# Designing a minibinder against RsfS

The target is the ribosomal silencing factor RsfS from Clostridia.

Target sequence: MQEKELALQATQILYDHRAQDILGLRVAHLTVVTDYLVIASGTNALHVRALQEYLEEELEKKGVVRRRVEGEASGRWVVLDYGSVIVHLFHPEERAYYRLERLWDDGQNRLELPFNEDELVRERV

Starting binder sequence: GEYLVLVKDEDGDTYFFIVEPDGDIIKITVNDSDFDIEVKKDKDMYNAEVKDEDGDKYYFSIAKLPN

Structure prediction before any mutation:
Amino acid sequence: MQEKELALQATQILYDHRAQDILGLRVAHLTVVTDYLVIASGTNALHVRALQEYLEEELEKKGVVRRRVEGEASGRWVVLDYGSVIVHLFHPEERAYYRLERLWDDGQNRLELPFNEDELVRERV
Amino acid sequence: GEYLVLVKDEDGDTYFFIVEPDGDIIKITVNDSDFDIEVKKDKDMYNAEVKDEDGDKYYFSIAKLPN
């Protein structure tokens, strides 16, 4: 699976499981560590843990195996390493405190998300 | 202040750390290798390439967190 497609699949899975504030960022021009960041919030620590598990399960069904995970014990900031894509799942408090996207969002590098309701007629209003 | 540190090792694995510097030095241990990275207080984000004692390359992205 191509790295951009992987990032978009991750955002779709998170959306399907009711993640909030989902953002995809292309970052290959900013760092050599990865190509894409996916950032999302759960509604509480249990939801963050559930999002991690759903994401891992659904991507594994597609033949995509996670390299590493960090922070899963607390459910407050979980980082999943998929190589070309790094997924950050936040408890709402940590999302608001760190505002991680501010470090990487240059105003022109947001991904077009696969669940964008703007593809319907209301985009034109 | 805390710093976010992303590290990519030579095998392509990525590590994530939140650290407070010891003075002007960020100290990171990855794969049993210790790294001392100089803090650049005038930058919000910067990259570094560092070798361990065996000559293996590590790529760092370092960002100052708010607060």
């Amino acid at each position: 699976m191509q790295e951009k497609e992987l990032a978009l699949q991750a955002t779709q899975i998170l959306y399907d499981h009711r993640a909030q504030d989902i953002l995809g960022l292309r970052v290959a021009h900013l760092t050599v560590v990865t190509d894409y960041l996916v950032i999302a919030s759960g509604t509480n620590a249990l939801h963050v843990r559930a999002l991690q598990e759903y994401l891992e399960e659904e991507l594994e069904k597609k033949g995509v195996v996670r390299r590493r995970v960090e922070g899963e014990a607390s459910g407050r900031w979980v980082v999943l390493d998929y190589g070309s894509v790094i997924v950050h799942l936040f408890h709402p408090e940590e999302r608001a405190y760190y505002r991680l996207e501010r470090l990487w969002d240059d105003g022109q590098n947001r991904l077009e998300l696969p669940f964008n309701e703007d593809e319907l007629v209301r985009e034109r209003v | 202040g805390e710093y976010l540190v992303l590290v990519k090792d030579e095998d392509g694995d990525t590590y994530f750390f939140i650290v407070e510097p010891d003075g002007d030095i960020i100290k990171i241990t990855v794969n049993d290798s210790d790294f001392d990275i100089e803090v650049k207080k005038d930058k919000d984000m910067y990259n570094a390439e560092v070798k361990d004692e065996d000559g293996d390359k590590y790529y760092f992205s370092i960002a100052k967190l708010p607060n």

All structures and effects on binding described here are computed, and none has been tested by experiment.

1. The first design carries T14H. The binder's T14, on its second strand, makes backbone hydrogen bonds to target R68 and D81 and packs against D81 and I86. The binder with T14H is predicted to outbind the starting design, and it becomes the working design. Histidine keeps those contacts, reaches target V33 and G83, and adds hydrogen bonds to D81 and the V33 backbone. Its polar ring probably helps by linking the target's strand to the neighboring loop.

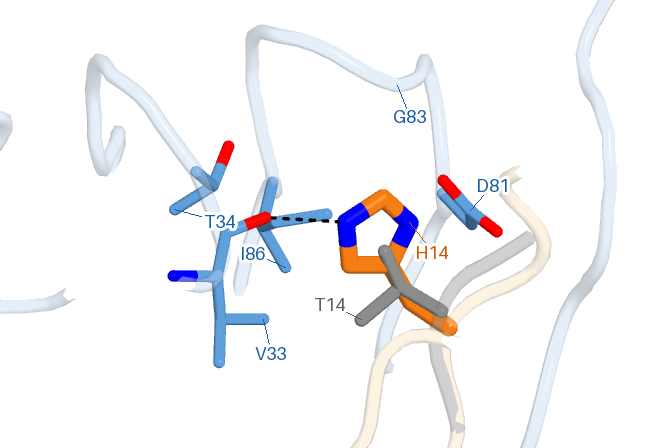
T14H near target V33, D81, G83 and I86, with the old side chain gray, the new one orange and the target's residues blue. Here and below, any dashes link polar atoms that lie close in one sampled model; a bond that most other predictions lack is treated as absent in the text.

2. Next comes D11I+H14Y+F16H. Binder D11 bonds through its backbone to target R67, H14 links V33 and D81, and F16 lies against V79, I86 and H88. This variant is predicted to be a weaker binder than the working design. I11 keeps the backbone bond, and H16 trades I86 and H88 for W77 and closer contact with E70. Y14 still touches V33 but loses the added hydrogen bonds of histidine, a plausible cost that cannot be separated from the other changes.

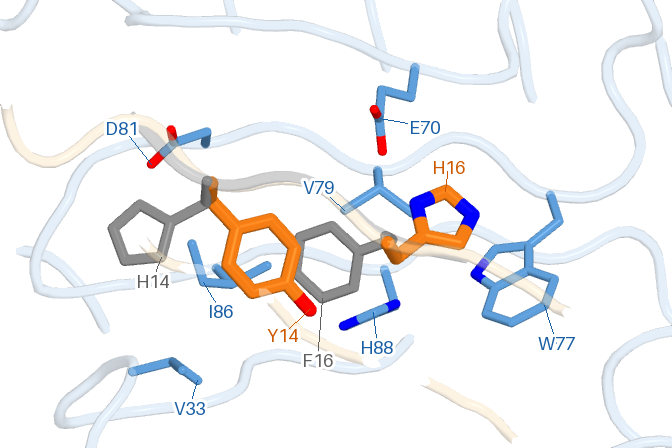
H14Y and F16H with target V33, E70, W77, V79, D81, I86 and H88.

3. Y59S replaces a tyrosine on the binder's sixth strand that rests on target V32. Once Y59S is in the sequence, predicted affinity is essentially unchanged, and the working design keeps Y59. Serine only grazes V32 and V33, so the ring's contact with this loop appears to contribute little.

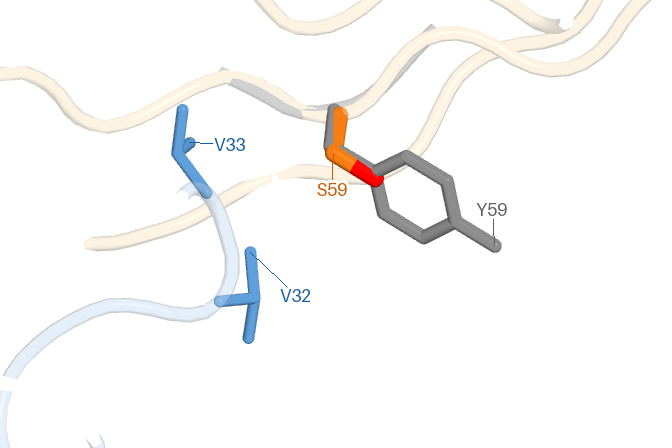
Y59S beside target V32 and V33.

4. In M45L+S61A, the binder gives up a methionine touching target L30, L103 and W104 and a serine hydrogen-bonded to T31. If the pair is introduced, binding is expected to improve, and both substitutions enter the working design. L45 retains L30 and W104, while A61 makes only faint contact. Binder N47 now hydrogen-bonds to target T31 and the L30 backbone. The pair may let this asparagine settle against the loop, though neither substitution can be credited alone.

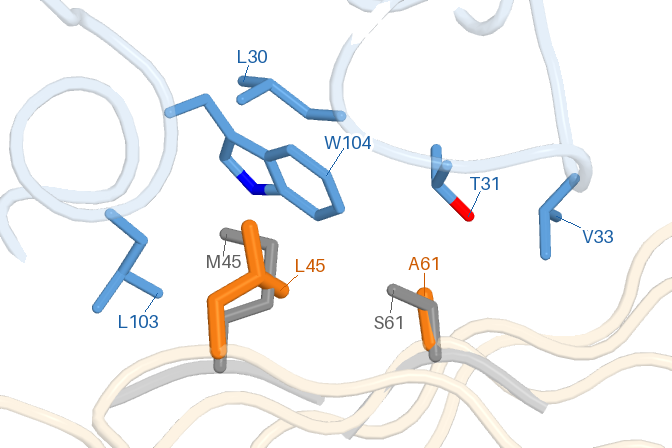
M45L and S61A with target L30, T31, V33, L103 and W104.

5. D13Y+H14V+L65D alters binder D13, which forms a salt bridge with target R67, H14, which links V33 and D81, and L65, which packs on Y98. In the model, these substitutions make binding much weaker. Y13 lies against R67 and R68 with no charge to pair, V14 cannot form side-chain hydrogen bonds, and D65 hardly reaches Y98. Losing a charge pair, polar bonds and a hydrophobic contact together probably explains the size of the drop.

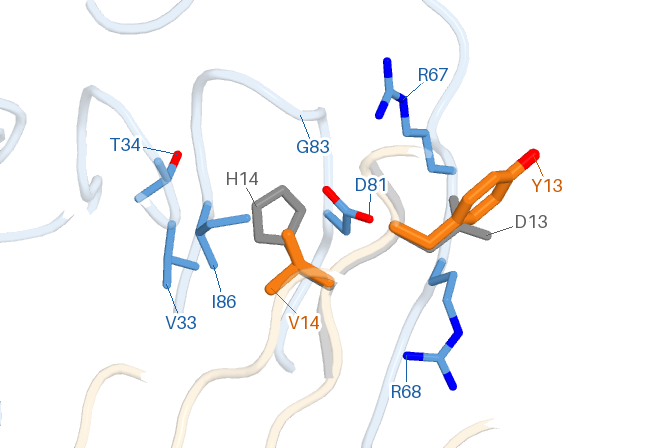
H14V and D13Y with target V33, R67, R68, D81, G83 and I86.

6. D13N+Y15N+I18S changes the binder's salt bridge partner for target R67, the tyrosine lying on R68, and the isoleucine touching W77 and Y98. Against the working design, it likely loses on binding by a wide margin. N13 keeps a hydrogen bond to R67 but has no charge, and N15 and S18 give up nearly all their packing. Small polar side chains seem unable to cover this stretch of the target.

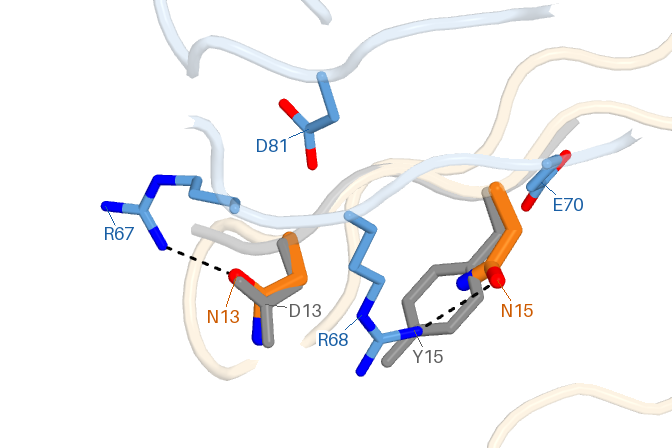
D13N and Y15N near target R67, R68, E70 and D81.

7. H14T restores the starting threonine in place of the binder histidine that contacts target V33, D81, G83 and I86. The binder with H14T is predicted to fall far short of the working design. Threonine still hydrogen-bonds to D81 and keeps the backbone pairing, but it reaches neither V33 nor G83. Since this substitution is made alone, it suggests that bonding to D81 is insufficient and that the reach to the V33 loop matters.

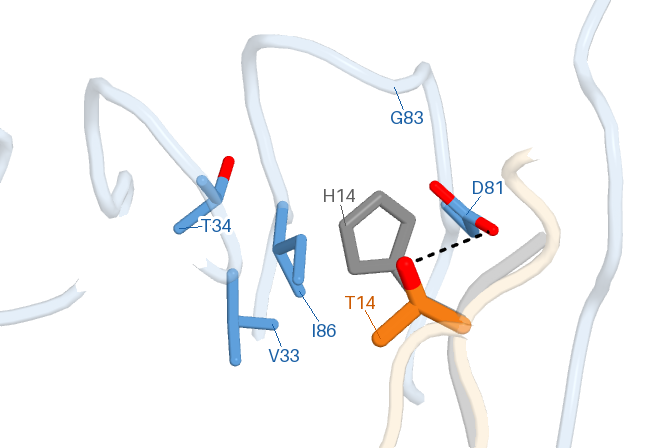
H14T with target V33, T34, D81, G83 and I86.

8. F16I+L45E+A63Q involves three nonpolar binder residues. F16 packs on target W77, V79 and H88 and has a backbone bond to E70, L45 touches L30 and W104, and A63 touches L103. This variant is modeled as a much weaker binder than the working design. I16 loses the backbone bond and both aromatic neighbors, and E45 loses L30 and W104, although Q63 gains W104. Frayed strand pairing and a charge beside a hydrophobic patch are both plausible causes.

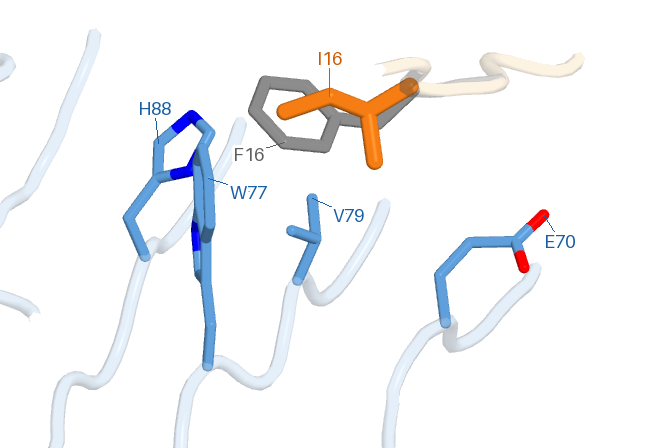
F16I with target E70, W77, V79 and H88.

9. The next design is K8W+F16R+A61I. Binder K8 hydrogen-bonds to the backbone of target V32, F16 covers W77, V79 and H88, and A61 sits just short of T31, V33 and W104. With these substitutions in the sequence, computed affinity is far lower. The binder shifts on the target: W8 and I61 find new hydrophobic contacts, but R16 loses its footing, and the bonds from position 8 and H14 to the V32–V33 backbone disappear. The added bulk may not fit the original arrangement.

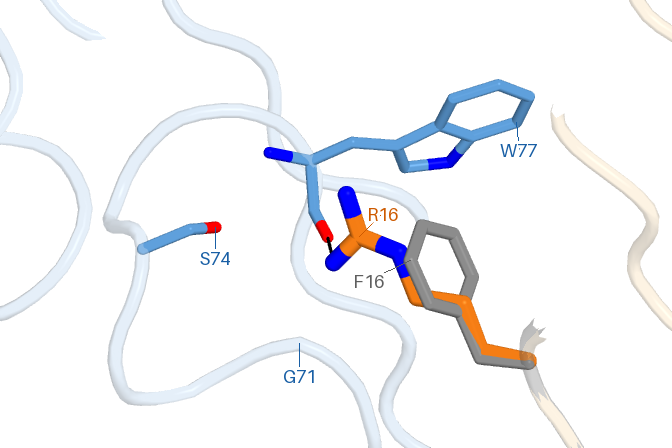
F16R near target G71, S74 and W77, with the old binder laid onto the new pose.

10. Y15H+E53K changes binder Y15, which lies against target R68, and E53, a loop residue with no lasting target contact. If both are introduced, binding is expected to stay about the same, and neither is carried forward. H15 still packs on R68 and adds a hydrogen bond to it, while K53 finds no steady partner. Either ring seems adequate beside this arginine.

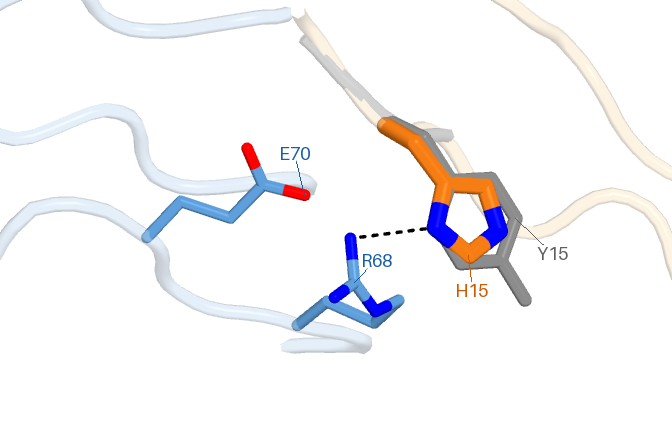
Y15H beside target R68 and E70.

11. In L6M+N47R+N67R, binder L6 starts against target V33, N47 bonds to T31 and the L30 backbone, and N67 bonds to the Y97 backbone. The substitutions make predicted binding much weaker. M6 moves to W104, R47 loses the hydrogen bonds to the loop, and the binder's new R67 sits near the like charge of target R99. A short amide probably suits the L30–T31 loop better than a long cation, though repulsion at the binder's end may also contribute.

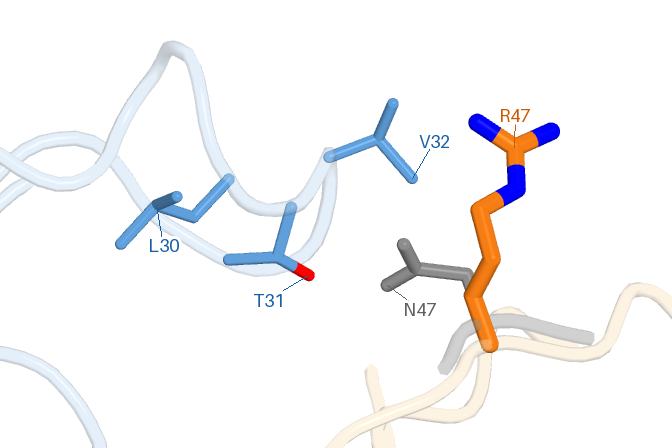
N47R with target L30, T31 and V32.

12. H14T+K64R changes the binder histidine linking target V33 and D81, along with a lysine that only brushes L103. Against the working design, the pair likely loses heavily on binding. R64 remains as peripheral as the lysine, while T14 again misses V33 and G83. The large predicted loss from H14T alone in design 7 is enough to account for this result.

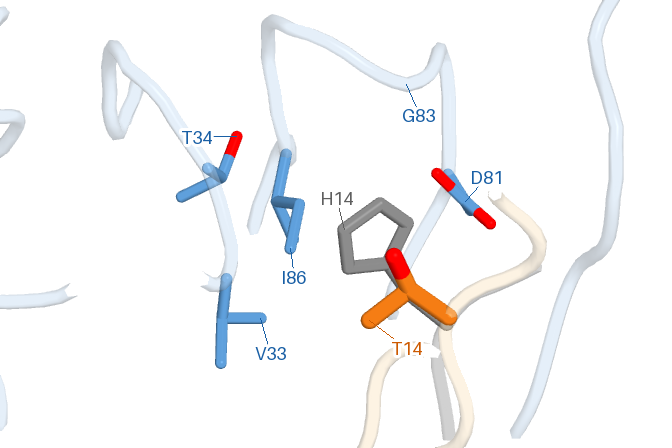
H14T near target V33, D81, G83 and I86.

13. L4W+D13S replaces binder L4, which packs on target W77, L100 and L103, and D13, which pairs with R67. The binder with this pair is predicted to underperform the working design. W4 gains H88 and W104 while losing L103, and S13 scarcely contacts the target. The missing salt bridge may outweigh the new packing, but the tryptophan could also be a poor fit.

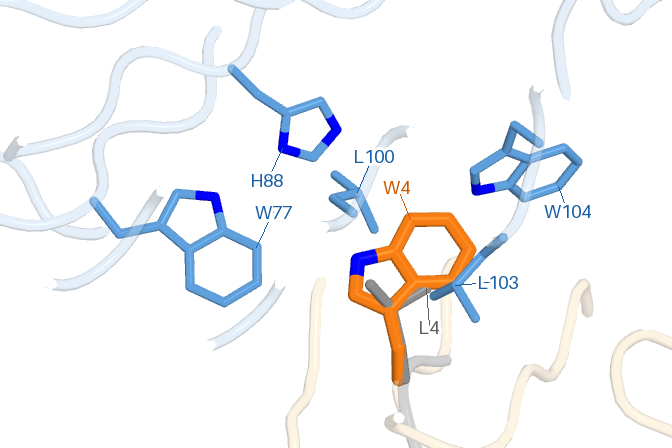
L4W among target W77, H88, L100, L103 and W104.

14. E53K, on its own, reverses the charge of a binder loop residue that has no steady target partner. The E53K variant is predicted to be about equal to the working design in binding, and it is not kept. Lysine also stays clear of the interface. Read with design 10, this suggests that Y15H is itself roughly neutral.

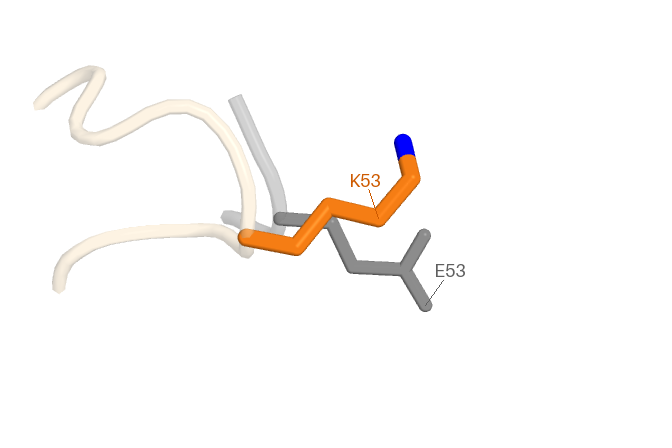
E53K, with no target residue close enough to be drawn.

15. H14L puts a purely hydrophobic side chain where the binder's histidine bonds to target D81 and the V33 backbone. Once H14L is in the sequence, expected affinity is much lower. Leucine packs on D81 and I86 but misses V33 and G83, and the backbone bonds from position 14 to D81 and from binder F16 to E70 are lost. Similar bulk apparently cannot replace the shape and polarity of histidine.

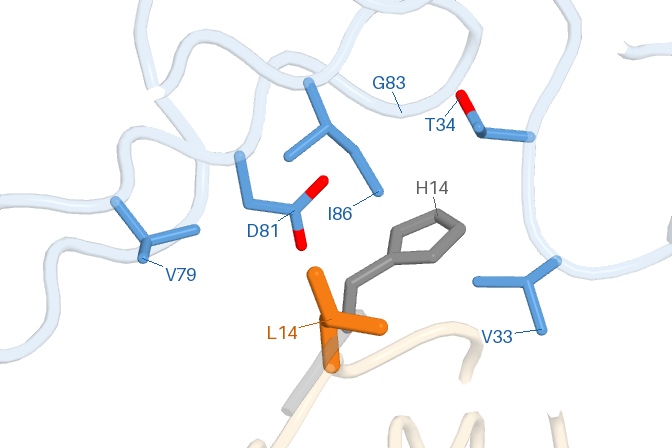
H14L with target V33, V79, D81, G83 and I86.

16. L4F+F16N+A63R changes binder L4, on target W77, L100 and L103, F16, on W77, V79 and H88, and A63, on L103. If these are introduced, binding is predicted to improve, and all three enter the working design. F4 keeps the leucine's contacts and adds H88 and W104. N16 leaves W77 and H88 but retains V79 and the backbone bond to E70. R63 lies along L103 and W104 and hydrogen-bonds to the L30 backbone. The smaller residue at 16 may make room for the ring at 4, although no design separates the three effects.

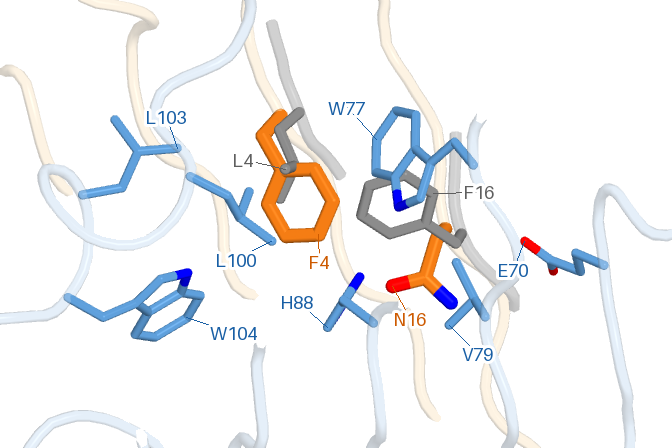
L4F and F16N with target E70, W77, V79, H88, L100, L103 and W104.

17. G12E+I18V+L65F alters binder G12, whose backbone bonds to target R67, I18, which touches W77 and Y98, and L65, which touches Y98 and L103. These substitutions make predicted binding far weaker, and they are not kept. The model finds no reliable placement for the binder, so contacts cannot explain the result or identify the responsible substitution.

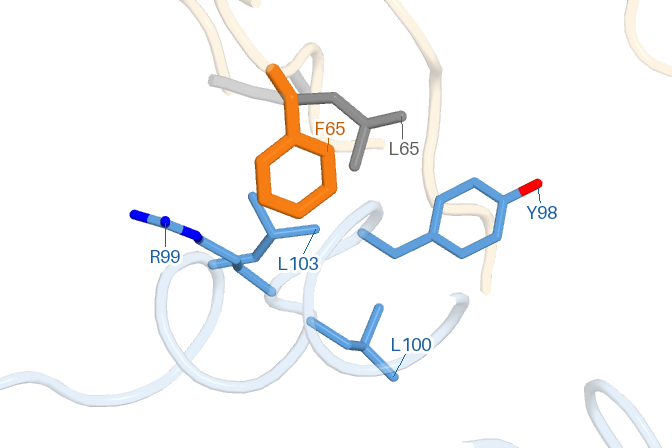
L65F near target Y98, R99, L100 and L103, with the variant laid onto the earlier design's pose.

The best design overall is design 16, which carries L4F+T14H+F16N+M45L+S61A+A63R relative to the start. It is predicted to bind far better than the starting design, and its interface is modeled with confidence.

Final binder sequence: GEYFVLVKDEDGDHYNFIVEPDGDIIKITVNDSDFDIEVKKDKDLYNAEVKDEDGDKYYFAIRKLPN

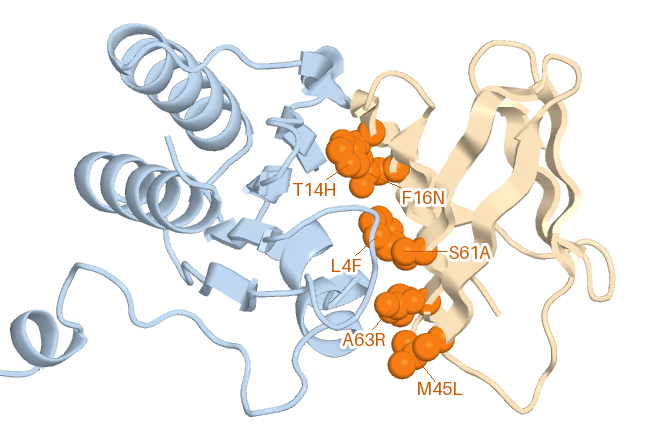
The whole final complex, with the target pale blue, the binder pale orange and the side chains that differ from the start shown as orange spheres.

The predictions favor a binder whose second strand pairs with the target backbone around R67, R68 and E70. The clearest side-chain preference is histidine at binder position 14, linking target D81 to the V33 loop. Threonine and leucine each lower predicted binding there on their own, and tyrosine and valine appear only in poorer designs. Aspartate at 13, opposite target R67, also seems worth keeping, although it is never replaced alone.

On the target's hydrophobic patch of W77, L100, L103 and W104, the predictions favor phenylalanine at binder position 4 combined with asparagine at 16 and arginine at 63. Nonpolar residues at 18 and 65 cover target Y98. At the target's L30–V33 loop, the favored arrangement has hydrogen bonds from binder K8 and N47, with leucine at 45 and alanine at 61. Binder positions 53 and 59 tolerate the substitutions tried, and 15 accepts tyrosine or histidine.

On evidence from combined substitutions, the predictions argue against acidic residues at binder positions 45 and 65, arginine at 16 or 47, and added bulk that displaces the binder from its hydrogen bonds to the target backbone.